# A minibinder against a Lactobacillales bacteriocin immunity protein

The starting design is an 89-residue minibinder that lays four strands against the helices and loops of a bacteriocin immunity protein from Lactobacillales. All structures and outcomes here are computed predictions, and real binding may differ.

Target sequence: MYFLKDTKKKEAIREISLLVNYLESRDDKSSGLLDIIDVLKQVYKNLEDAKNPEALLNKLINYIRSVAMQYKIHFPSKEEKLIIDLEVLGQRAGLNGRYMADFSDKSQFYSLLENIPRHN

Starting sequence: QLFGVRYEILVYEDEDAIRVYLLTDRLLTLEQQIEIILEYLRETGQYEIAREIEEIYNDGYEPYQYFKTYPAKNGFLNYHYFKKPRRRQ

Computed backbone of the complex, before any changes:
């Protein structure tokens, strides 16, 4: 059963695209920021057909906040607004105990058959 | 160590907002989180930021829009976005 309305899903896809554009335009990108960009692009790709788009968005935002704290990444107000909007759209998504083990793990956004980009 | 809580904290400020990442070893109420944040800022000499957060919080902080607790590997990541009021002349 799909809980996120099409208009809100389209809004999320647009906001992810805007956030990717802002982050990619930065001159200096840590490996953490590059990982965030990769995950945003993966979610952008998969959100339209996601079985539970609210859960996917909730996982996305948890990942962003976790990596941002780990790498001390600051988001200016224009980027922060997009992140908060996406968080609100992903509200009420349920998480199981497996996702609580390591929310900074990039691989949770990729299938077993996909190549996961690495930034060292 | 307020409330017996082990924590790590990261604070960012710009003209629009104060952002706080508070990693705690246990789940806290919003009020407990605010008390820890304010005590940290005061103990580290960041009195103006603490005053601003206290004013924003007392004016009716909207938890659903500007506050979220995320599960983390060894605790909870408590994110706060304290939006500064617009200044009028």
């Amino acid at each position: 059963m799909y809980f996120l309305k099409d208009t809100k899903k389209k809004e999320a896809i647009r906001e992810i695209s805007l956030l990717v554009n802002y982050l990619e335009s930065r001159d200096d990108k840590s490996s953490g920021l590059l990982d965030i960009i990769d995950v945003l692009k993966q979610v952008y790709k998969n959100l339209e057909d996601a079985k539970n788009p609210e859960a996917l968005l909730n996982k996305l935002i948890n990942y962003i906040r976790s990596v941002a704290m780990q790498y001390k990444i600051h988001f200016p107000s224009k980027e922060e607004k997009l992140i908060i909007d996406l968080e609100v759209l992903g509200q009420r998504a349920g998480l199981n105990g497996r996702y609580m083990a390591d929310f900074s793990d990039k691989s949770q956004f990729y299938s077993l058959l996909e190549n996961i980009p690495r930034h060292n | 160590q307020l409330f017996g809580v082990r924590y790590e904290i990261l604070v960012y400020e710009d003209e629009d907002a104060i952002r706080v990442y508070l990693l705690t070893d246990r789940l806290l109420t919003l009020e407990q989180q605010i008390e820890i944040i304010l005590e940290y800022l005061r103990e580290t000499g960041q009195y103006e930021i603490a005053r601003e957060i206290e004013e924003i919080y007392n004016d009716g902080y909207e938890p659903y829009q500007y506050f979220k607790t995320y599960p983390a590997k060894n605790g909870f990541l408590n994110y706060h976005y304290f939006k500064k009021p617009r200044r009028r002349q």

In the middle of the interface, binder Tyr21, Leu23, Leu77 and Tyr79 cover the target helix bearing Arg65, Ala68 and Met69. Binder Leu10, Tyr12, Asp16 and Arg19 follow the target from Lys72 to Ser77. Binder Lys68 and Tyr81 meet the target helix carrying Glu80, Ile84 and Glu87, while binder Tyr70 and Pro71 reach target Ile61 and Phe103, respectively.

## Around target Glu80 and Arg65

With Y79F, the ranking is essentially unchanged. Binder Tyr79, on strand 4, rests against target Arg65 and hydrogen bonds to target Glu80. Phenylalanine keeps the packing but lacks the hydroxyl for that bond. Binder Tyr21 gains a hydrogen bond to target Arg65, which may offset the loss. The starting sequence remains the working design.

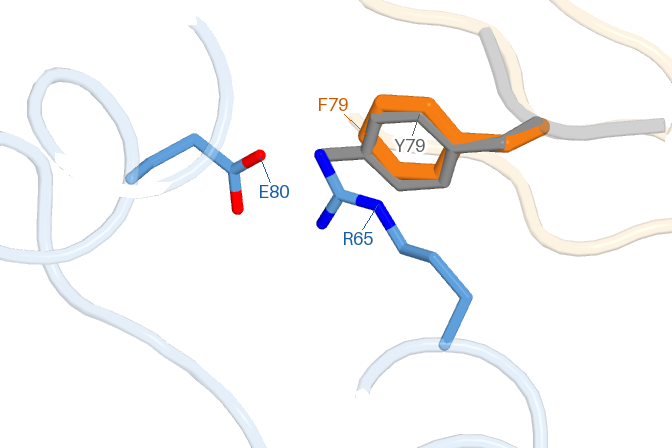
Y79F beside target Arg65 and Glu80, with the old side chain in gray, the new one in orange and target residues in blue. Each close-up shows one of several predicted models, with close polar atoms joined by dashes; only those that persist from model to model count as bonds in the text.

R19Q/Y81R increases predicted affinity and becomes the working design. On strand 2, binder Arg19 lies against target His74, hydrogen bonds to target Ser77 and the Phe75 backbone, and forms a salt bridge with target Glu80. Glutamine retains only the backbone bond and packing against Glu80. On strand 4, binder Arg81 trades the tyrosine's packing against target Glu80 and Ile84 for a hydrogen bond to target Ser77, though it sits near the like charge of target Lys81.

The neighbors adjust too. Binder Asp14 and Tyr21 gain hydrogen bonds to target His74 and Arg65, respectively. Binder Asp16 exchanges its packing against target Ser77 for a salt bridge with target Lys81, and binder Leu23 loses touch with target Met69. The new polar network may outweigh the losses, but neither mutation can be credited alone.

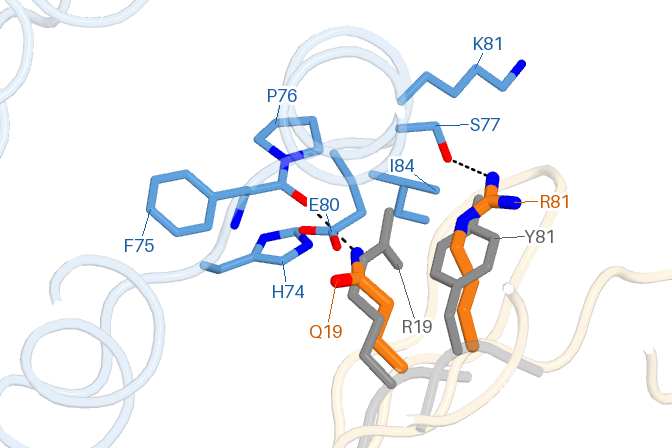
R19Q/Y81R with target His74, Phe75, Ser77, Glu80, Lys81 and Ile84.

L10F/Y21D/K73F ranks far worse, and the calculation cannot place the binder reliably. In the working design, binder Leu10 on strand 1 lies against target Met69 and Lys72, while binder Lys73, in a loop, only grazes target Asp102. Binder Tyr21 on strand 2 covers target Arg65, Ala68 and Met69. Swapping that ring for a short, charged aspartate is a plausible cause, although the other mutations may contribute.

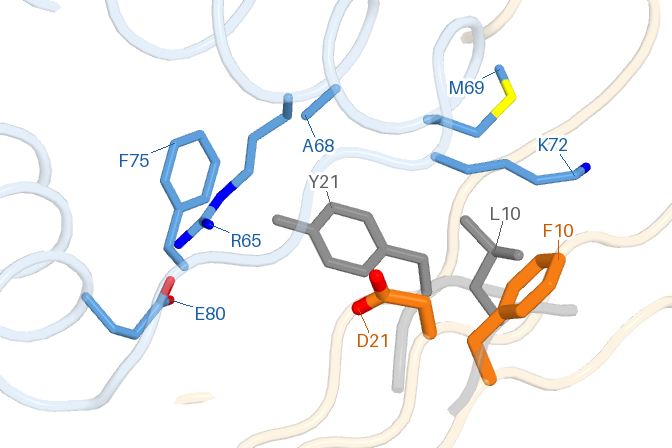
Y21D and L10F with target Arg65, Ala68, Met69 and Lys72.

The calculation strongly disfavors E8W/D16S/Q19H, for which no dependable binding mode emerges. Serine cannot reproduce the salt bridge from binder Asp16 to target Lys81, and histidine may not reach the target Phe75 backbone as binder Gln19 does. Tryptophan adds bulk on strand 1, where binder Glu8 hardly meets target Met69. Any of these could be responsible.

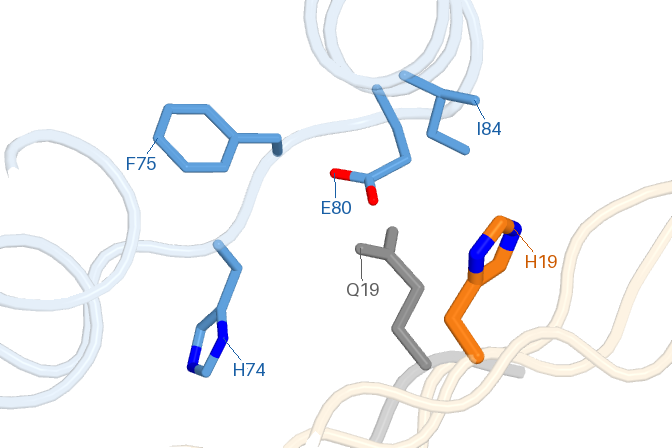
Q19H with target His74, Phe75, Glu80 and Ile84.

Y79F, now made on the R19Q/Y81R background, sharply decreases predicted affinity and leaves the binder's placement uncertain. Here binder Tyr79 lies against target Arg65 and Glu80 and hydrogen bonds to the latter. The hydroxyl is dispensable in the starting design, so it may matter more once binder Arg19 no longer pairs with the same carboxylate.

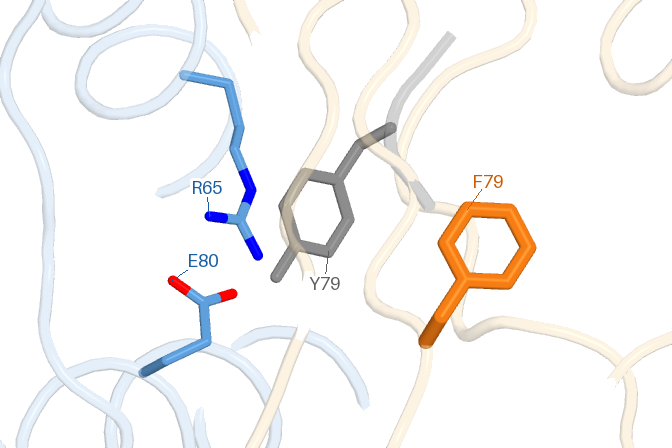
Y79F laid onto the earlier design's pose, with target Arg65 and Glu80.

## The binder's strands and their surroundings

E13D leaves predicted affinity about level and is not kept. Binder position 13 lies on strand 1 between two contacting residues, but neither glutamate nor the shorter aspartate steadily engages the target. A neutral result fits a mutation that preserves charge away from the contacts.

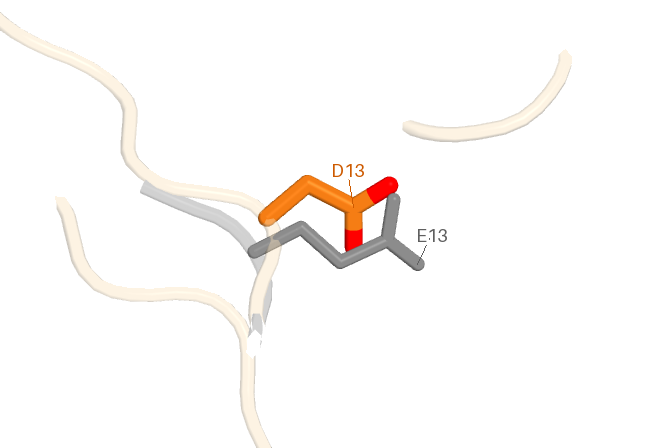
E13D, with no target residue close enough to be drawn.

N78T ranks about the same as the working design, which stays as it is. Threonine generally suits strands, but binder position 78 on strand 4 makes no lasting target contact with either side chain, and no benefit appears.

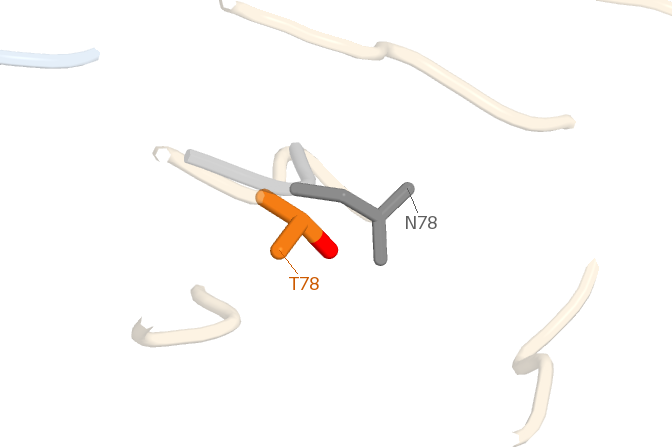
N78T, with no target residue within drawing range.

P63I/Q65I/Y79F is favored by the calculation, and all three mutations carry forward. Binder positions 63, in a loop, and 65, on strand 3, have no consistent target contact before or after. Binder Phe79 still lies against target Arg65 and Glu80, without the hydrogen bond. The contacts do not explain the gain. Since Y79F alone is strongly disfavored on this same background, one or both isoleucines appear to change its effect, perhaps by steadying the sheet.

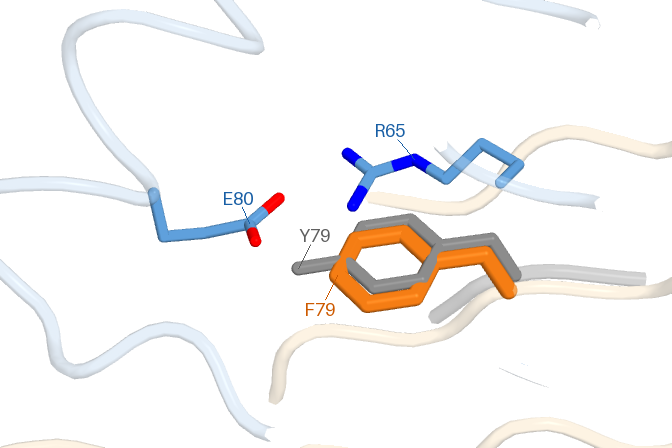
Y79F with target Arg65 and Glu80.

Predicted affinity decreases with K83E. Binder position 83, on strand 4, holds no steady target contact as lysine or glutamate, so no lost interaction accounts for this. The charge reversal might act through longer-range electrostatics or the binder's own fold.

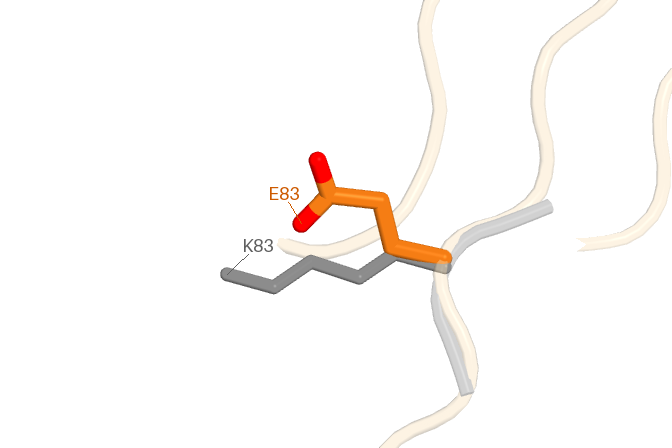
K83E, with no target residue near enough to show.

A72S/R81L ranks worse. Binder loop position 72 only brushes target Phe103 with either side chain. At binder position 81, leucine removes the like-charge approach to target Lys81, but it also gives up the hydrogen bond to target Ser77 and scarcely reaches target Glu80 and Ile84. Losing a polar contact for so little packing is the likelier cause, though the two mutations are not separated.

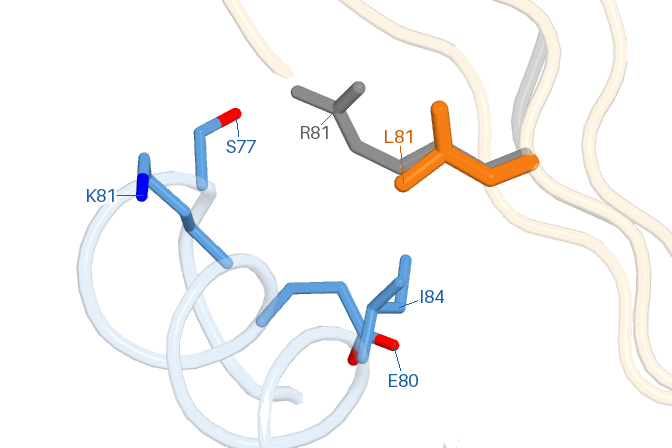
R81L with target Ser77, Glu80, Lys81 and Ile84.

## Target Glu87 and His74, and the binder's second helix

For Y66I/K68H/L77I, predicted affinity decreases steeply and the model finds no trustworthy arrangement of the complex. In the working design, binder Tyr66 on strand 3 rests on target Ile84 and hydrogen bonds to target Glu87, which binder Lys68 also touches. Isoleucine cannot make that bond, and histidine is shorter than lysine and mostly neutral. Binder Leu77 fits against target Arg65 and Met69, where a differently branched side chain may sit poorly. The individual costs are unknown.

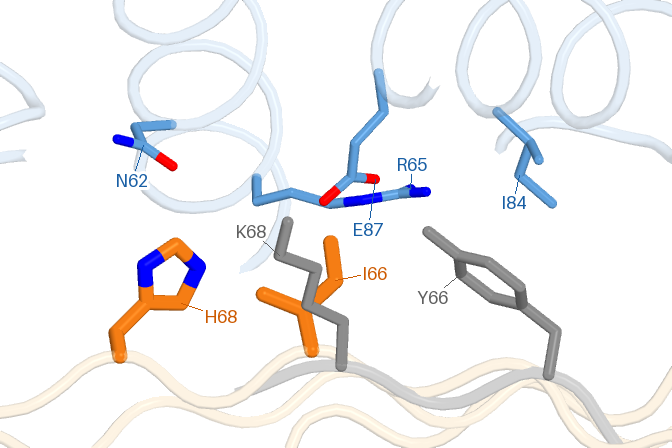
Y66I and K68H laid onto the earlier design's pose, with target Asn62, Arg65, Ile84 and Glu87.

D14G ranks far worse, with no well-defined docking. Binder Asp14 on strand 1 hydrogen bonds to target His74. Glycine removes that side chain and makes the backbone more flexible, which could also unsettle the nearby loop carrying binder Asp16. This single mutation shows that the position matters to the prediction, without distinguishing the two explanations.

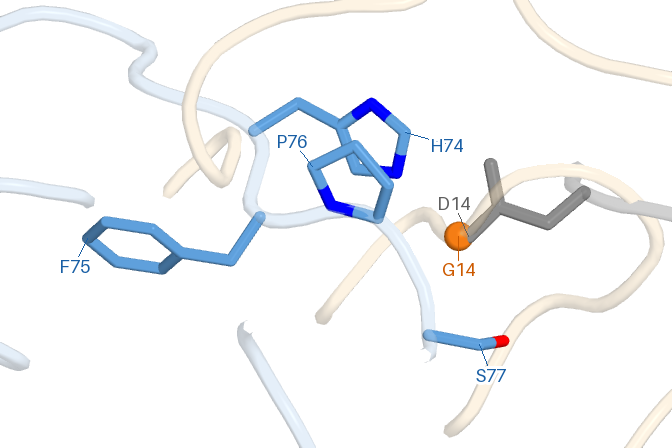
D14G laid onto the earlier design's pose, with target His74, Phe75, Pro76 and Ser77.

I53V ranks better and joins the working design. Binder position 53 is in helix 2, and neither residue has a persistent contact with the target, so the interface offers no direct explanation. The smaller valine may adjust packing within the binder.

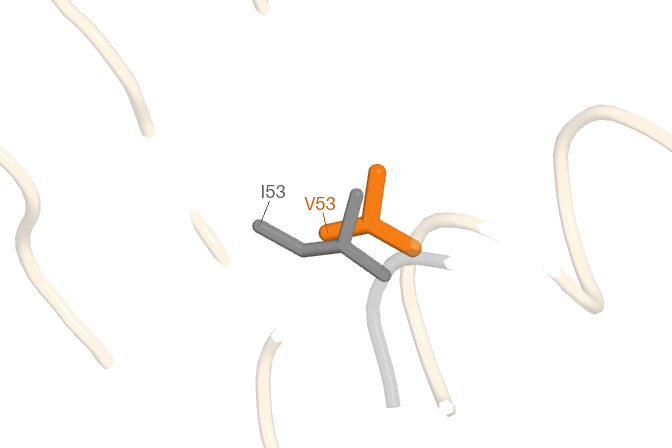
I53V, with no target residue close enough to appear.

## The target's helices and flanking loops

Y21W/Y66V/L77F is strongly disfavored, and the binder's position can no longer be assigned with confidence. Binder Tyr21 and Leu77 both lie against target Arg65 and Met69, so enlarging them together may crowd that surface. Tryptophan also lacks the tyrosine hydroxyl available for bonding to target Arg65. At binder position 66, valine cannot hydrogen bond to target Glu87 and has less reach toward target Ile84. Crowding and lost bonds may both contribute.

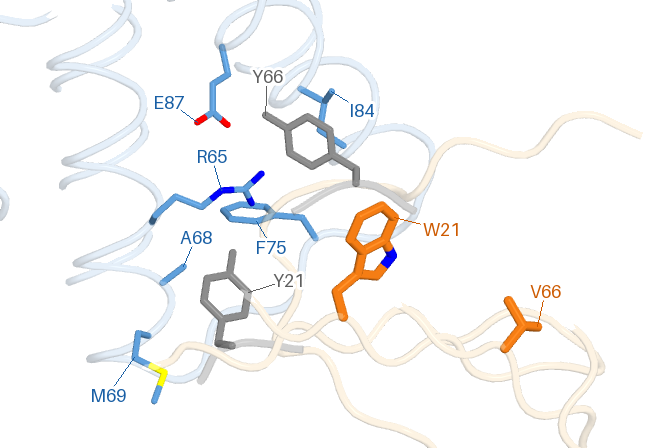
Y21W and Y66V laid onto the earlier design's pose, with target Arg65, Ala68, Met69, Ile84 and Glu87.

K68T/Y70Q/P71R brings a large decrease in predicted affinity and yields no reliable complex. All three sites are on strand 3. In the working design, binder Tyr70 nestles among target Ile61, Asn62, Arg65 and Glu87, hydrogen bonding to the last two, and glutamine offers no comparable ring surface. Threonine shortens the reach of binder position 68 toward target Glu87, while a flexible, charged arginine replaces the proline against target Phe103. This whole patch probably loses its fit.

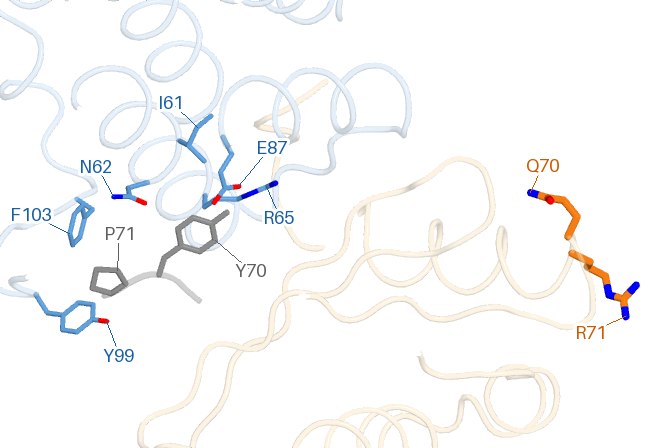
Y70Q and P71R laid onto the earlier design's pose, with target Ile61, Asn62, Arg65, Glu87 and Phe103.

D16H/P71W/L77Q ranks far worse, and its binding geometry is unresolved. Histidine removes the negative charge of binder Asp16, which pairs with target Lys81 and hydrogen bonds to target Ser77. Tryptophan needs much more room than binder Pro71 beside target Phe103, and glutamine puts a polar group where binder Leu77 meets target Arg65 and Met69. Each is a plausible liability, but none is tested alone.

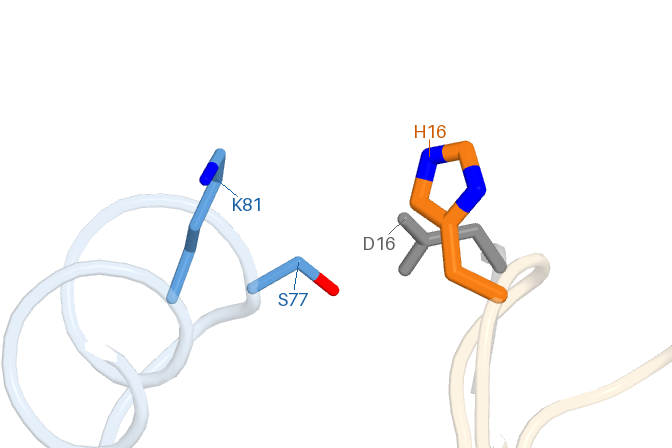
D16H with target Ser77 and Lys81.

With Q19E/I65F, predicted affinity decreases greatly. Binder Gln19 hydrogen bonds to the target Phe75 backbone, whereas glutamate loses that bond and sets a negative charge against target Glu80. The hydrogen bond from binder Asp14 to target His74 and the salt bridge from binder Asp16 to target Lys81 also disappear. In return, Asp16 settles against target Ser77, and binder Arg81 is no longer close to target Lys81. Charge repulsion plausibly disrupts this network, although binder Phe65, which has no steady target contact, could act through the fold.

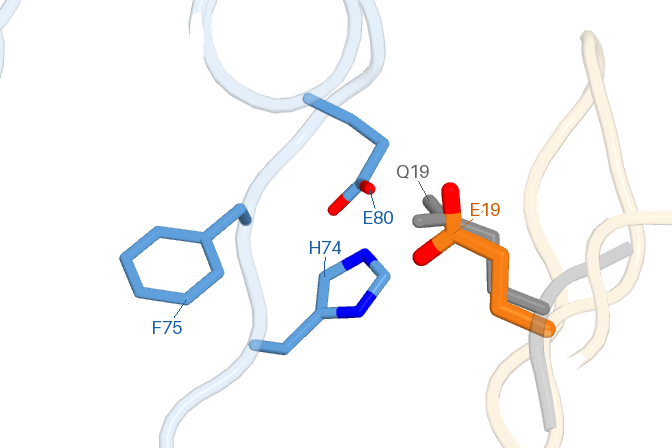
Q19E with target His74, Phe75 and Glu80.

## The whole interface

The best design overall carries R19Q/I53V/P63I/Q65I/Y79F/Y81R. It ranks far better than the start, and its interface is predicted with confidence.

Final sequence: QLFGVRYEILVYEDEDAIQVYLLTDRLLTLEQQIEIILEYLRETGQYEIAREVEEIYNDGYEIYIYFKTYPAKNGFLNFHRFKKPRRRQ

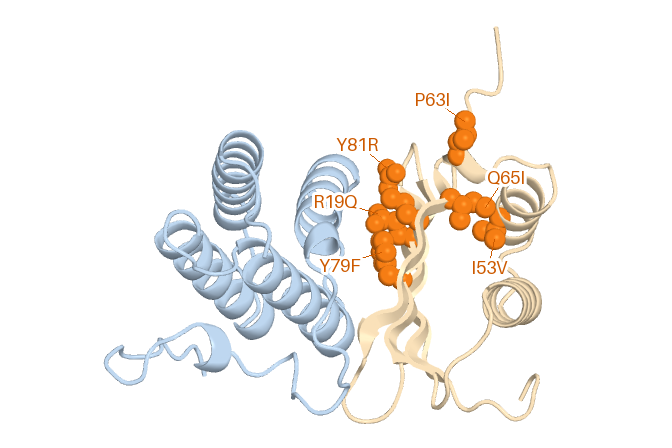
The final complex, with the target in pale blue, the binder in pale orange and side chains that differ from the start as orange spheres.

The predictions favor a sheet that presents aromatic and aliphatic side chains to the target's helices. Binder Tyr21, Tyr70, Leu77 and Phe79 surround target Arg65, with binder Leu10 against target Met69 and binder Pro71 against target Phe103. Tyrosines at binder positions 21, 66 and 70 combine packing with hydrogen bonds to target Arg65 or Glu87, and binder Lys68 also meets Glu87. Support for most of these residues comes from contacts and combined mutations, so their individual importance is uncertain.

Along target Lys72 to Lys81, the favored chemistry is polar. Binder Tyr12 and a neutral Gln19 bond to the target backbone, binder Asp14 and Asp16 engage target His74 and Lys81, and binder Arg81 bonds to target Ser77.

The calculation disfavors glycine at binder position 14 and glutamate at 83, as well as combinations that put an acid at 19, put leucine at 81 or reshape several packing residues together. Phenylalanine at 79 is neutral, disfavored or part of a favored variant depending on the rest of the sequence. Positions outside the interface, such as 53, can also raise predicted affinity, so each mutation is best judged in the design that will carry it.